Researcher: The target is an HTH marR-type domain-containing protein from Actinomycetes.

Target sequence: MAPLPLALLLLRASRWFDRQLLDRLQERGWPALSPAQSLVFAHLDAQGVPPAELARRLGQTRQATADLVRGLVRHDLLAIGANPRRRGGRLVLLTERGQALVADAGRLLAELESAFGDERVTALRALLEPLGERPEVGGDRSTTTSR

Starting minibinder sequence: MSILEKIDSGYGYPGNQVLMRSLEKLIEFYEEEGGEFTEDVEENVDFLARAIVKYAKRSGLAKVEDEESFEEAVEEVKRQIREFLRSR

Modeller: All the structures and binding effects discussed here are computed, and none has been measured.

Researcher: The binder's Gly10 sits in a loop and makes no lasting contact with the target. What does G10L do?

Modeller: The calculation strongly disfavors it and cannot place the binder reliably. Glycine allows backbone angles that leucine resists, so the loop may need that freedom.

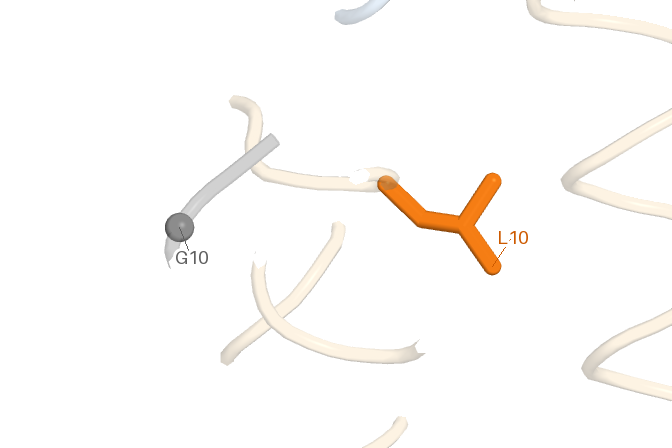
G10L laid onto the earlier design's pose, with no target residue close enough to draw; close-ups show old side chains in gray, new ones in orange and target residues in blue. The close-ups each come from a single predicted structure, whose polar contacts are dashed; the text counts only contacts that most of the models share.

Researcher: Back on the starting design, what about M20R? Met20, in the binder's second helix, also has no steady target contact.

Modeller: Predicted affinity decreases. Arginine finds no partner either, and the binder's Tyr11 loses its contact with target Ala110. A charge here may disturb the binder's own packing.

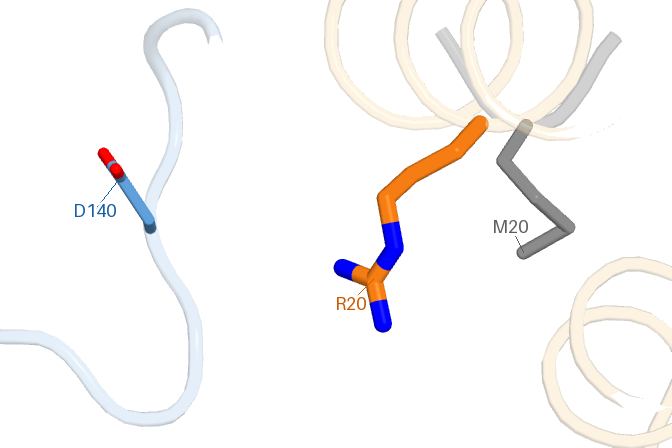
M20R, shown with target Asp140.

Researcher: Next are V18W and R58S together. The binder's Val18, in helix 2, rests against target Leu44 and Asp45. Its Arg58, in helix 3, touches target Ala100 and Ala103 and forms a salt bridge with Asp104.

Modeller: This design is expected to be a much weaker binder, and its placement is uncertain. Tryptophan may be too bulky, and serine cannot form the salt bridge, but the two effects can't be separated.

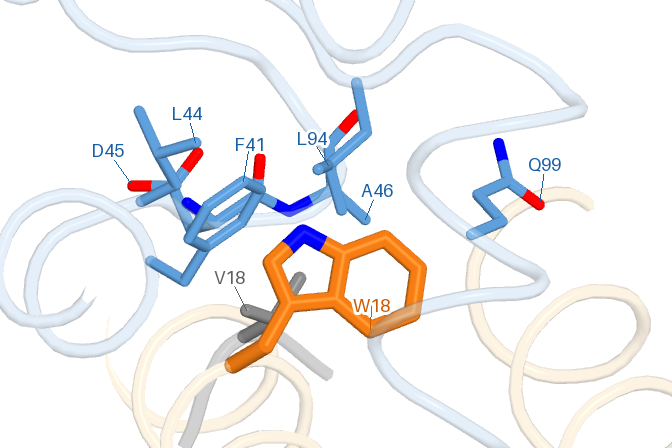
V18W, shown with target Phe41, Leu44, Asp45, Ala46, Leu94 and Gln99.

Researcher: And P14W? The binder's Pro14, early in helix 2, lies against target Phe41 and Ala42.

Modeller: The modelled interaction gets stronger, making this the best design so far. Tryptophan keeps both contacts and also reaches target Leu21, Leu25, Ser38, Leu101, Val102 and Ala105. Its broad ring appears to fill a mostly hydrophobic pocket that proline only covers at the edge. Nearby, the binder's Tyr13 trades contact with target Ala42 for Leu21 and a hydrogen bond to Asp18, and the binder's Val18 reaches target Leu94.

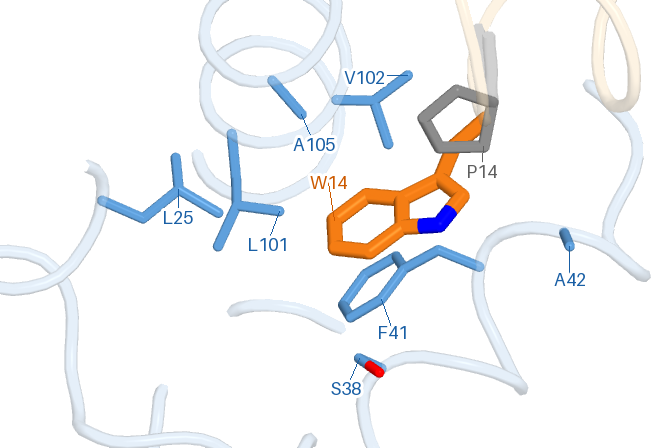
P14W, shown with target Leu25, Ser38, Phe41, Ala42, Leu101, Val102 and Ala105.

Researcher: With Trp14 carried forward, what happens with F29L? The binder's Phe29, later in helix 2, only grazes target Arg85.

Modeller: It is predicted to destabilize the complex substantially. Leucine grazes Arg85 too, so the contacts don't explain the drop. The aromatic ring may help hold the binder's helices together.

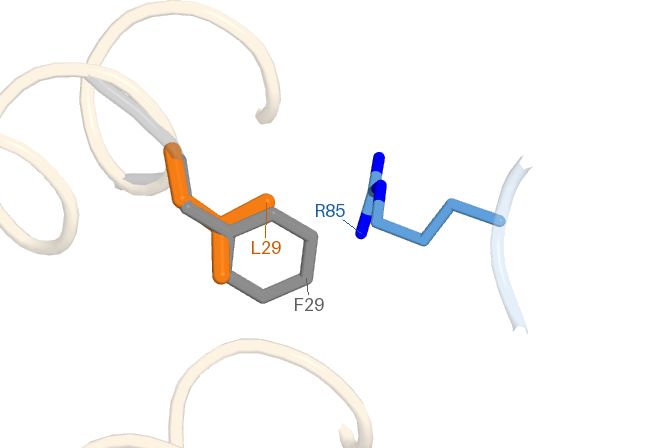
F29L, shown with target Arg85.

Researcher: How about R58K? The binder's Arg58 now touches target Ala100 and Ala103, pairs with Asp104, and hydrogen-bonds to the Ala100 backbone. Its own backbone bonds to target Arg107.

Modeller: The calculation disfavors it. Lysine retains Ala103 and Arg107 but loses both Ala100 interactions and the salt bridge. Positive charge alone seems insufficient: arginine's longer reach and flat, branched tip can serve several partners at once.

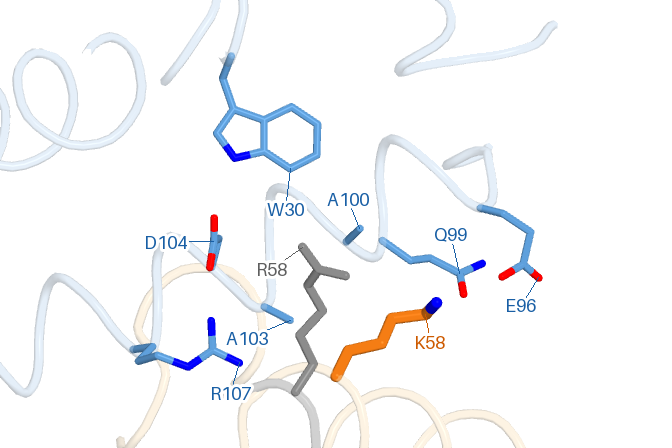
R58K, shown with target Trp30, Glu96, Gln99, Ala100, Ala103, Asp104 and Arg107.

Researcher: The binder's Gly15, beside Trp14, just brushes target Val102. What does G15Y give?

Modeller: Predicted affinity falls sharply, and no dependable binding arrangement emerges. The helix probably lies too close to the target here to admit a ring.

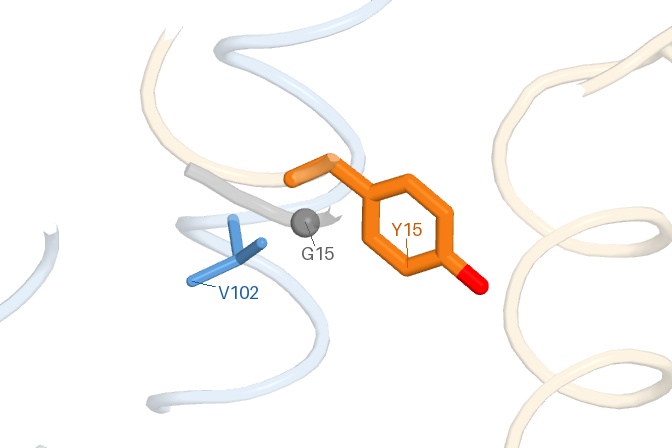
G15Y, shown with target Val102.

Researcher: What about Q17Y? Gln17, on the same binder helix, makes faint contact with target Ala42 and Leu44.

Modeller: The modelled interaction gets weaker. Tyrosine does settle against Ala42, so added contact is no guarantee of improvement. The binder's Arg21 also comes up against target Arg57, and those like charges may contribute to the loss.

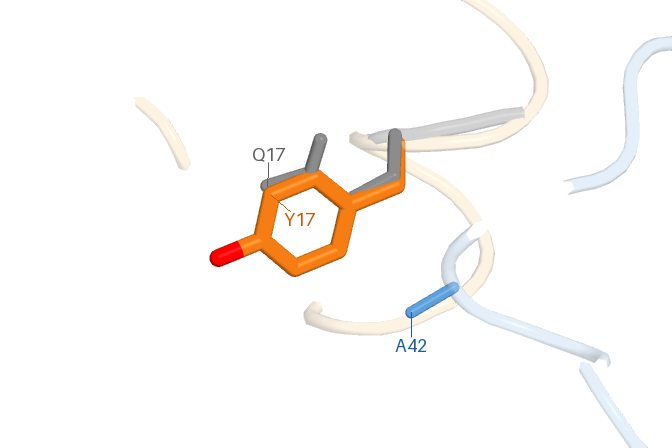
Q17Y, shown with target Ala42.

Researcher: Now Y11N. The binder's loop residue Tyr11 leans on target Arg125.

Modeller: Predicted affinity is essentially unchanged, so the best design so far still carries only P14W. Asparagine hydrogen-bonds to Arg125, perhaps making up for the ring's packing. Elsewhere, the binder's Val18 slips away from target Leu94.

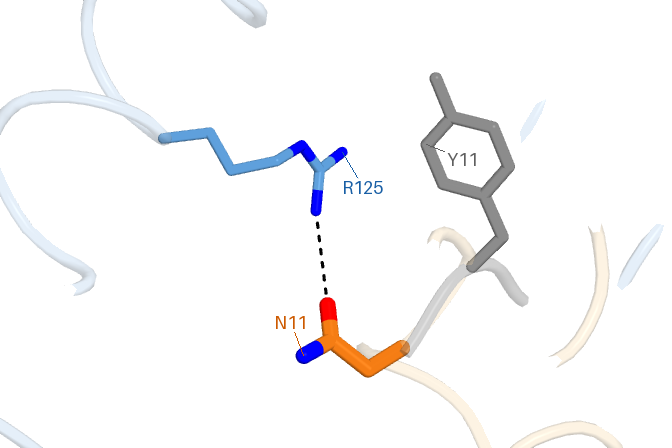
Y11N, shown with target Arg125.

Researcher: Suppose Y11N comes with V18I. The binder's Tyr11 touches target Arg125, while its Val18 touches target Leu44, Asp45 and Leu94.

Modeller: The pair is favored by the calculation and joins Trp14 in the best design so far. Asn11 hardly reaches Arg125, while Ile18 keeps valine's contacts and adds target Val102. Since Y11N alone is neutral, isoleucine is the likelier cause, its extra carbon apparently filling a small hydrophobic gap.

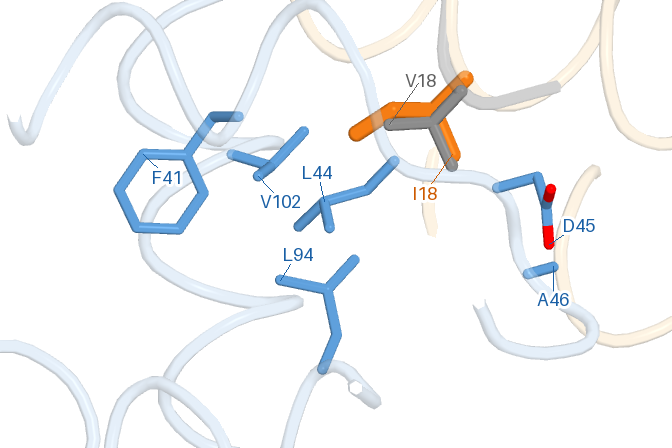
V18I, shown with target Phe41, Leu44, Asp45, Ala46, Leu94 and Val102.

Researcher: Building on Asn11, Trp14 and Ile18, what does L4E do? Leu4, in the binder's first helix, has no regular target contact.

Modeller: The result is expected to be a far weaker binder. Glutamate gains no target partner, the binder's Arg21 loses a hydrogen bond to the target's Leu44 backbone, and the binder's Ser59 leaves target Ala103. Such distant changes suggest that leucine supports the fold, which a charged side chain would do poorly.

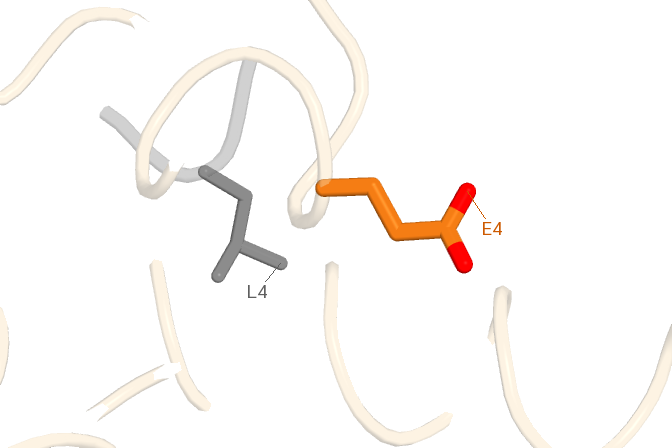
L4E with the old binder laid onto the new pose, and no target residue close enough to draw.

Researcher: And L4E with E33S? Like Leu4, the binder's Glu33 in helix 2 has no steady hold on the target.

Modeller: The calculation heavily disfavors this too. Neither new residue engages the target. The binder's Asp40 gains a salt bridge with target Arg85, but contacts with target Leu44, Ala46 and Ala100 are lost. L4E alone could account for the drop, and E33S does not rescue it.

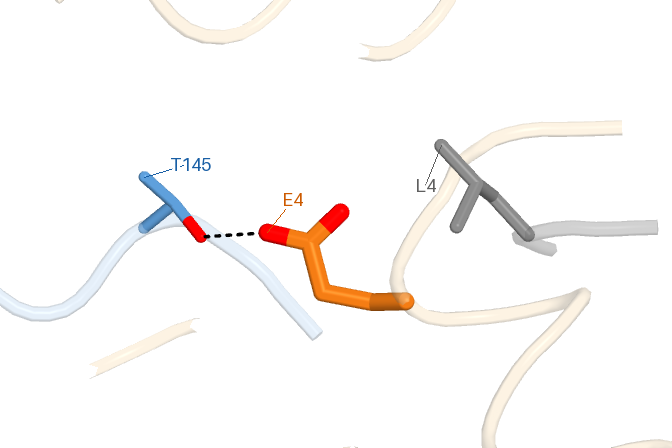
L4E with the old binder laid onto the new pose, shown with target Thr145.

Researcher: What about F29L with A56E? The binder's Phe29 skims target Arg85, and its Ala56, in helix 3, has no lasting target contact.

Modeller: The modelled interaction gets much weaker. Neither new side chain holds the target, and the salt bridge between binder Glu32 and target Arg85 disappears. F29L is already costly alone, so the part played by A56E is unclear.

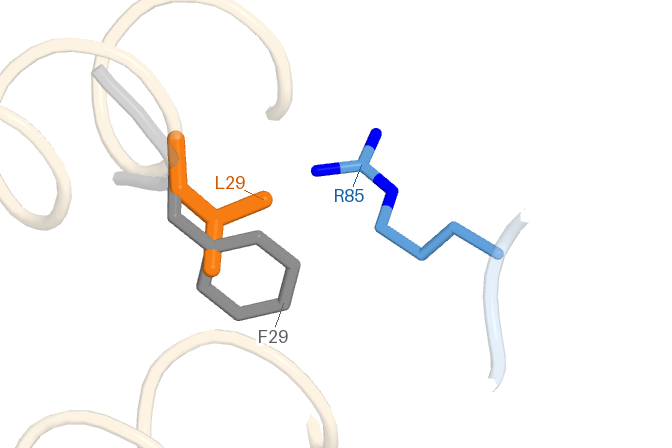
F29L, shown with target Arg85.

Researcher: The binder's Ser22, in helix 2, hydrogen-bonds to the target's Ala46 backbone, and to target Gln47 through both side chain and backbone. How does S22Q fare?

Modeller: It is predicted to destabilize the complex. Glutamine touches both residues and still bonds to Gln47, but the bond to Ala46 goes. The binder's Lys25 also loses its hold on target Gln47 and the Gly48 backbone. The longer side chain probably disrupts a close fit against this target loop.

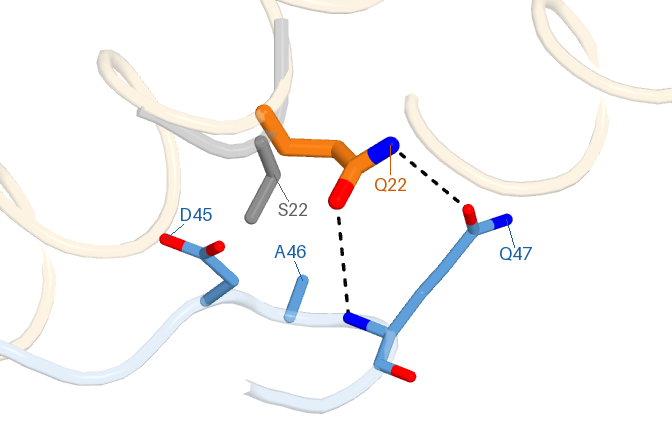
S22Q, shown with target Asp45, Ala46 and Gln47.

Researcher: And G12W? Gly12, in the binder's loop before helix 2, makes no consistent target contact.

Modeller: Predicted affinity goes down. Tryptophan only skims target Leu109. With no pocket to enter, it likely gains too little to offset the loss of glycine's flexibility.

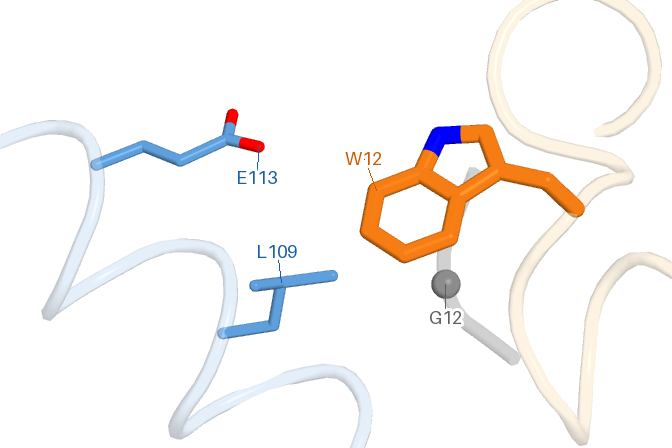
G12W with the old binder laid onto the new pose, shown with target Leu109 and Glu113.

Researcher: What does T38S do? The binder's Thr38 lies in a loop, with no steady target contact.

Modeller: The modelled interaction stays about the same, and the substitution isn't kept. Serine also stays clear of the target and preserves the hydroxyl, so little change is plausible.

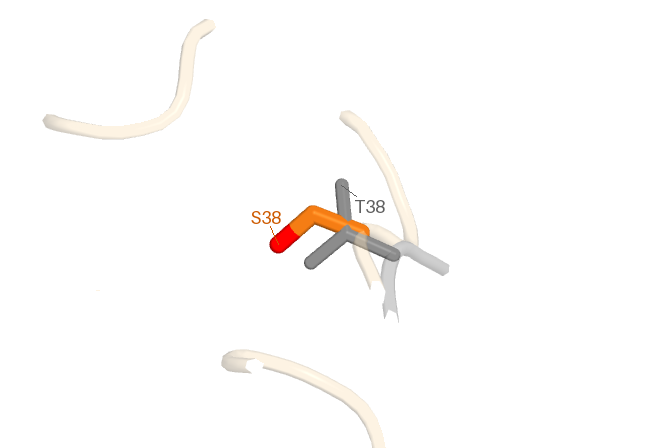
T38S, with no target residue close enough to draw.

Researcher: Consider K57R with Q80L. The binder's Lys57, in helix 3, brushes target Arg107, and its Gln80, in helix 4, is away from the interface.

Modeller: The calculation shows no real preference, so neither is carried forward. The new arginine is just as marginal at Arg107, and leucine finds no target partner. Both positions seem peripheral to binding.

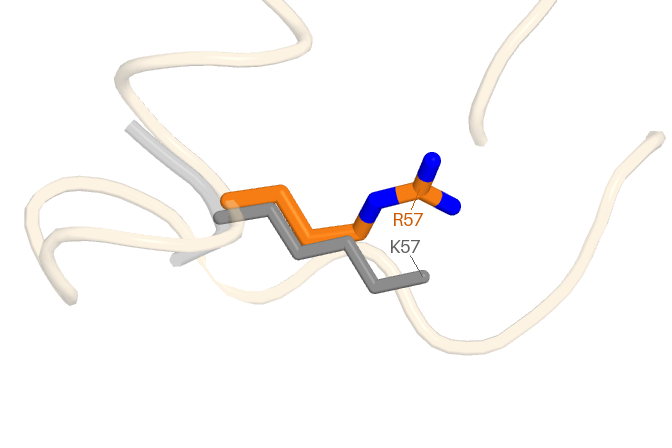
K57R, with no target residue close enough to draw.

Researcher: How about F29L with A62E? The binder's Phe29 lightly touches target Arg85, while its loop residue Ala62 has no regular target contact.

Modeller: Predicted affinity drops steeply. Leu29 still grazes Arg85, Glu62 has no target partner, and the binder's Ser59 loses target Ala103. Every design with Leu29 fares badly, consistent with a structural role for phenylalanine.

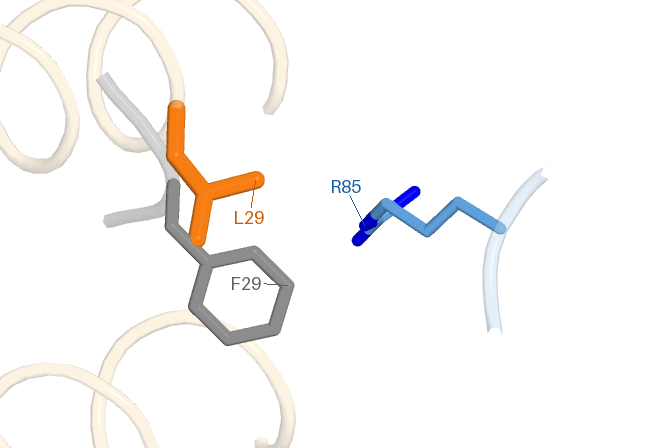
F29L, shown with target Arg85.

Researcher: And T38S with A62E? Neither of the binder's loop residues Thr38 and Ala62 has a steady target contact.

Modeller: Expected binding is about level with the best design so far, which stays in place. Neither new residue engages the target. A62E thus appears tolerated, pointing to F29L as the cause of the preceding loss.

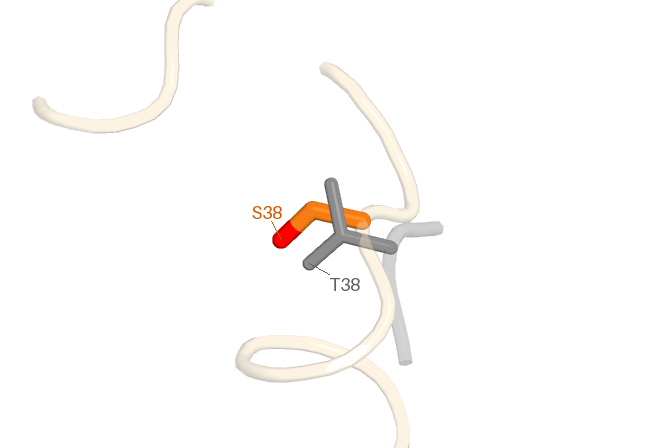
T38S, with no target residue close enough to draw.

Researcher: Which design is best overall?

Modeller: The one carrying Y11N, P14W and V18I. It is expected to be a much stronger binder than the starting design, and its interface is predicted with confidence.

Final sequence: MSILEKIDSGNGYWGNQILMRSLEKLIEFYEEEGGEFTEDVEENVDFLARAIVKYAKRSGLAKVEDEESFEEAVEEVKRQIREFLRSR

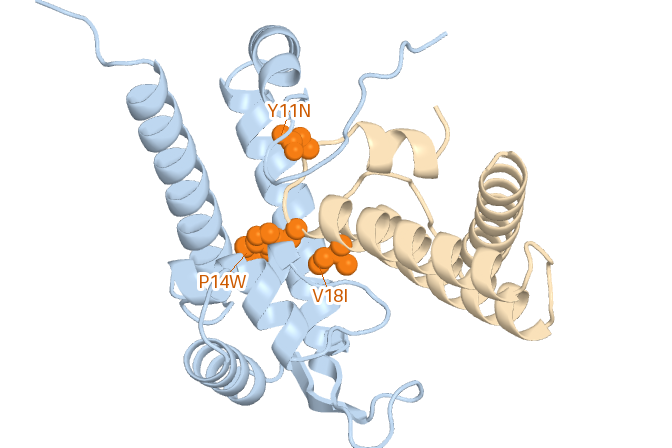
The whole final complex, with the target in pale blue, the binder in pale orange and side chains that differ from the start as orange spheres.

Researcher: What does this target want from a binder?

Modeller: The predictions favor a hydrophobic anchor bordered by closely fitted polar contacts. Binder position 14 suits a large aromatic, tryptophan, in the pocket that includes target Leu21, Leu25, Phe41, Leu101 and Val102. Position 18 suits a medium branched side chain, isoleucine, against target Leu44, Leu94 and Val102.

At the target's loop from Leu44 to Gly48, the calculation prefers a small serine at binder position 22, with binder Arg21 and Lys25 adding backbone hydrogen bonds and Lys25 pairing with target Asp45. Position 58 does better with arginine than lysine, bridging to target Asp104. The binder's Tyr13, Phe47, Tyr55 and Ser59 add packing, and its Glu32 pairs with target Arg85, though none of these is varied here.

The predictions argue against bulk at the binder's Gly10, Gly12 and Gly15, tyrosine at 17, charge at Leu4 or Met20, and leucine in place of Phe29. These residues have little or no contact with the target, yet preserving them appears to protect the shape and fit on which the interface depends.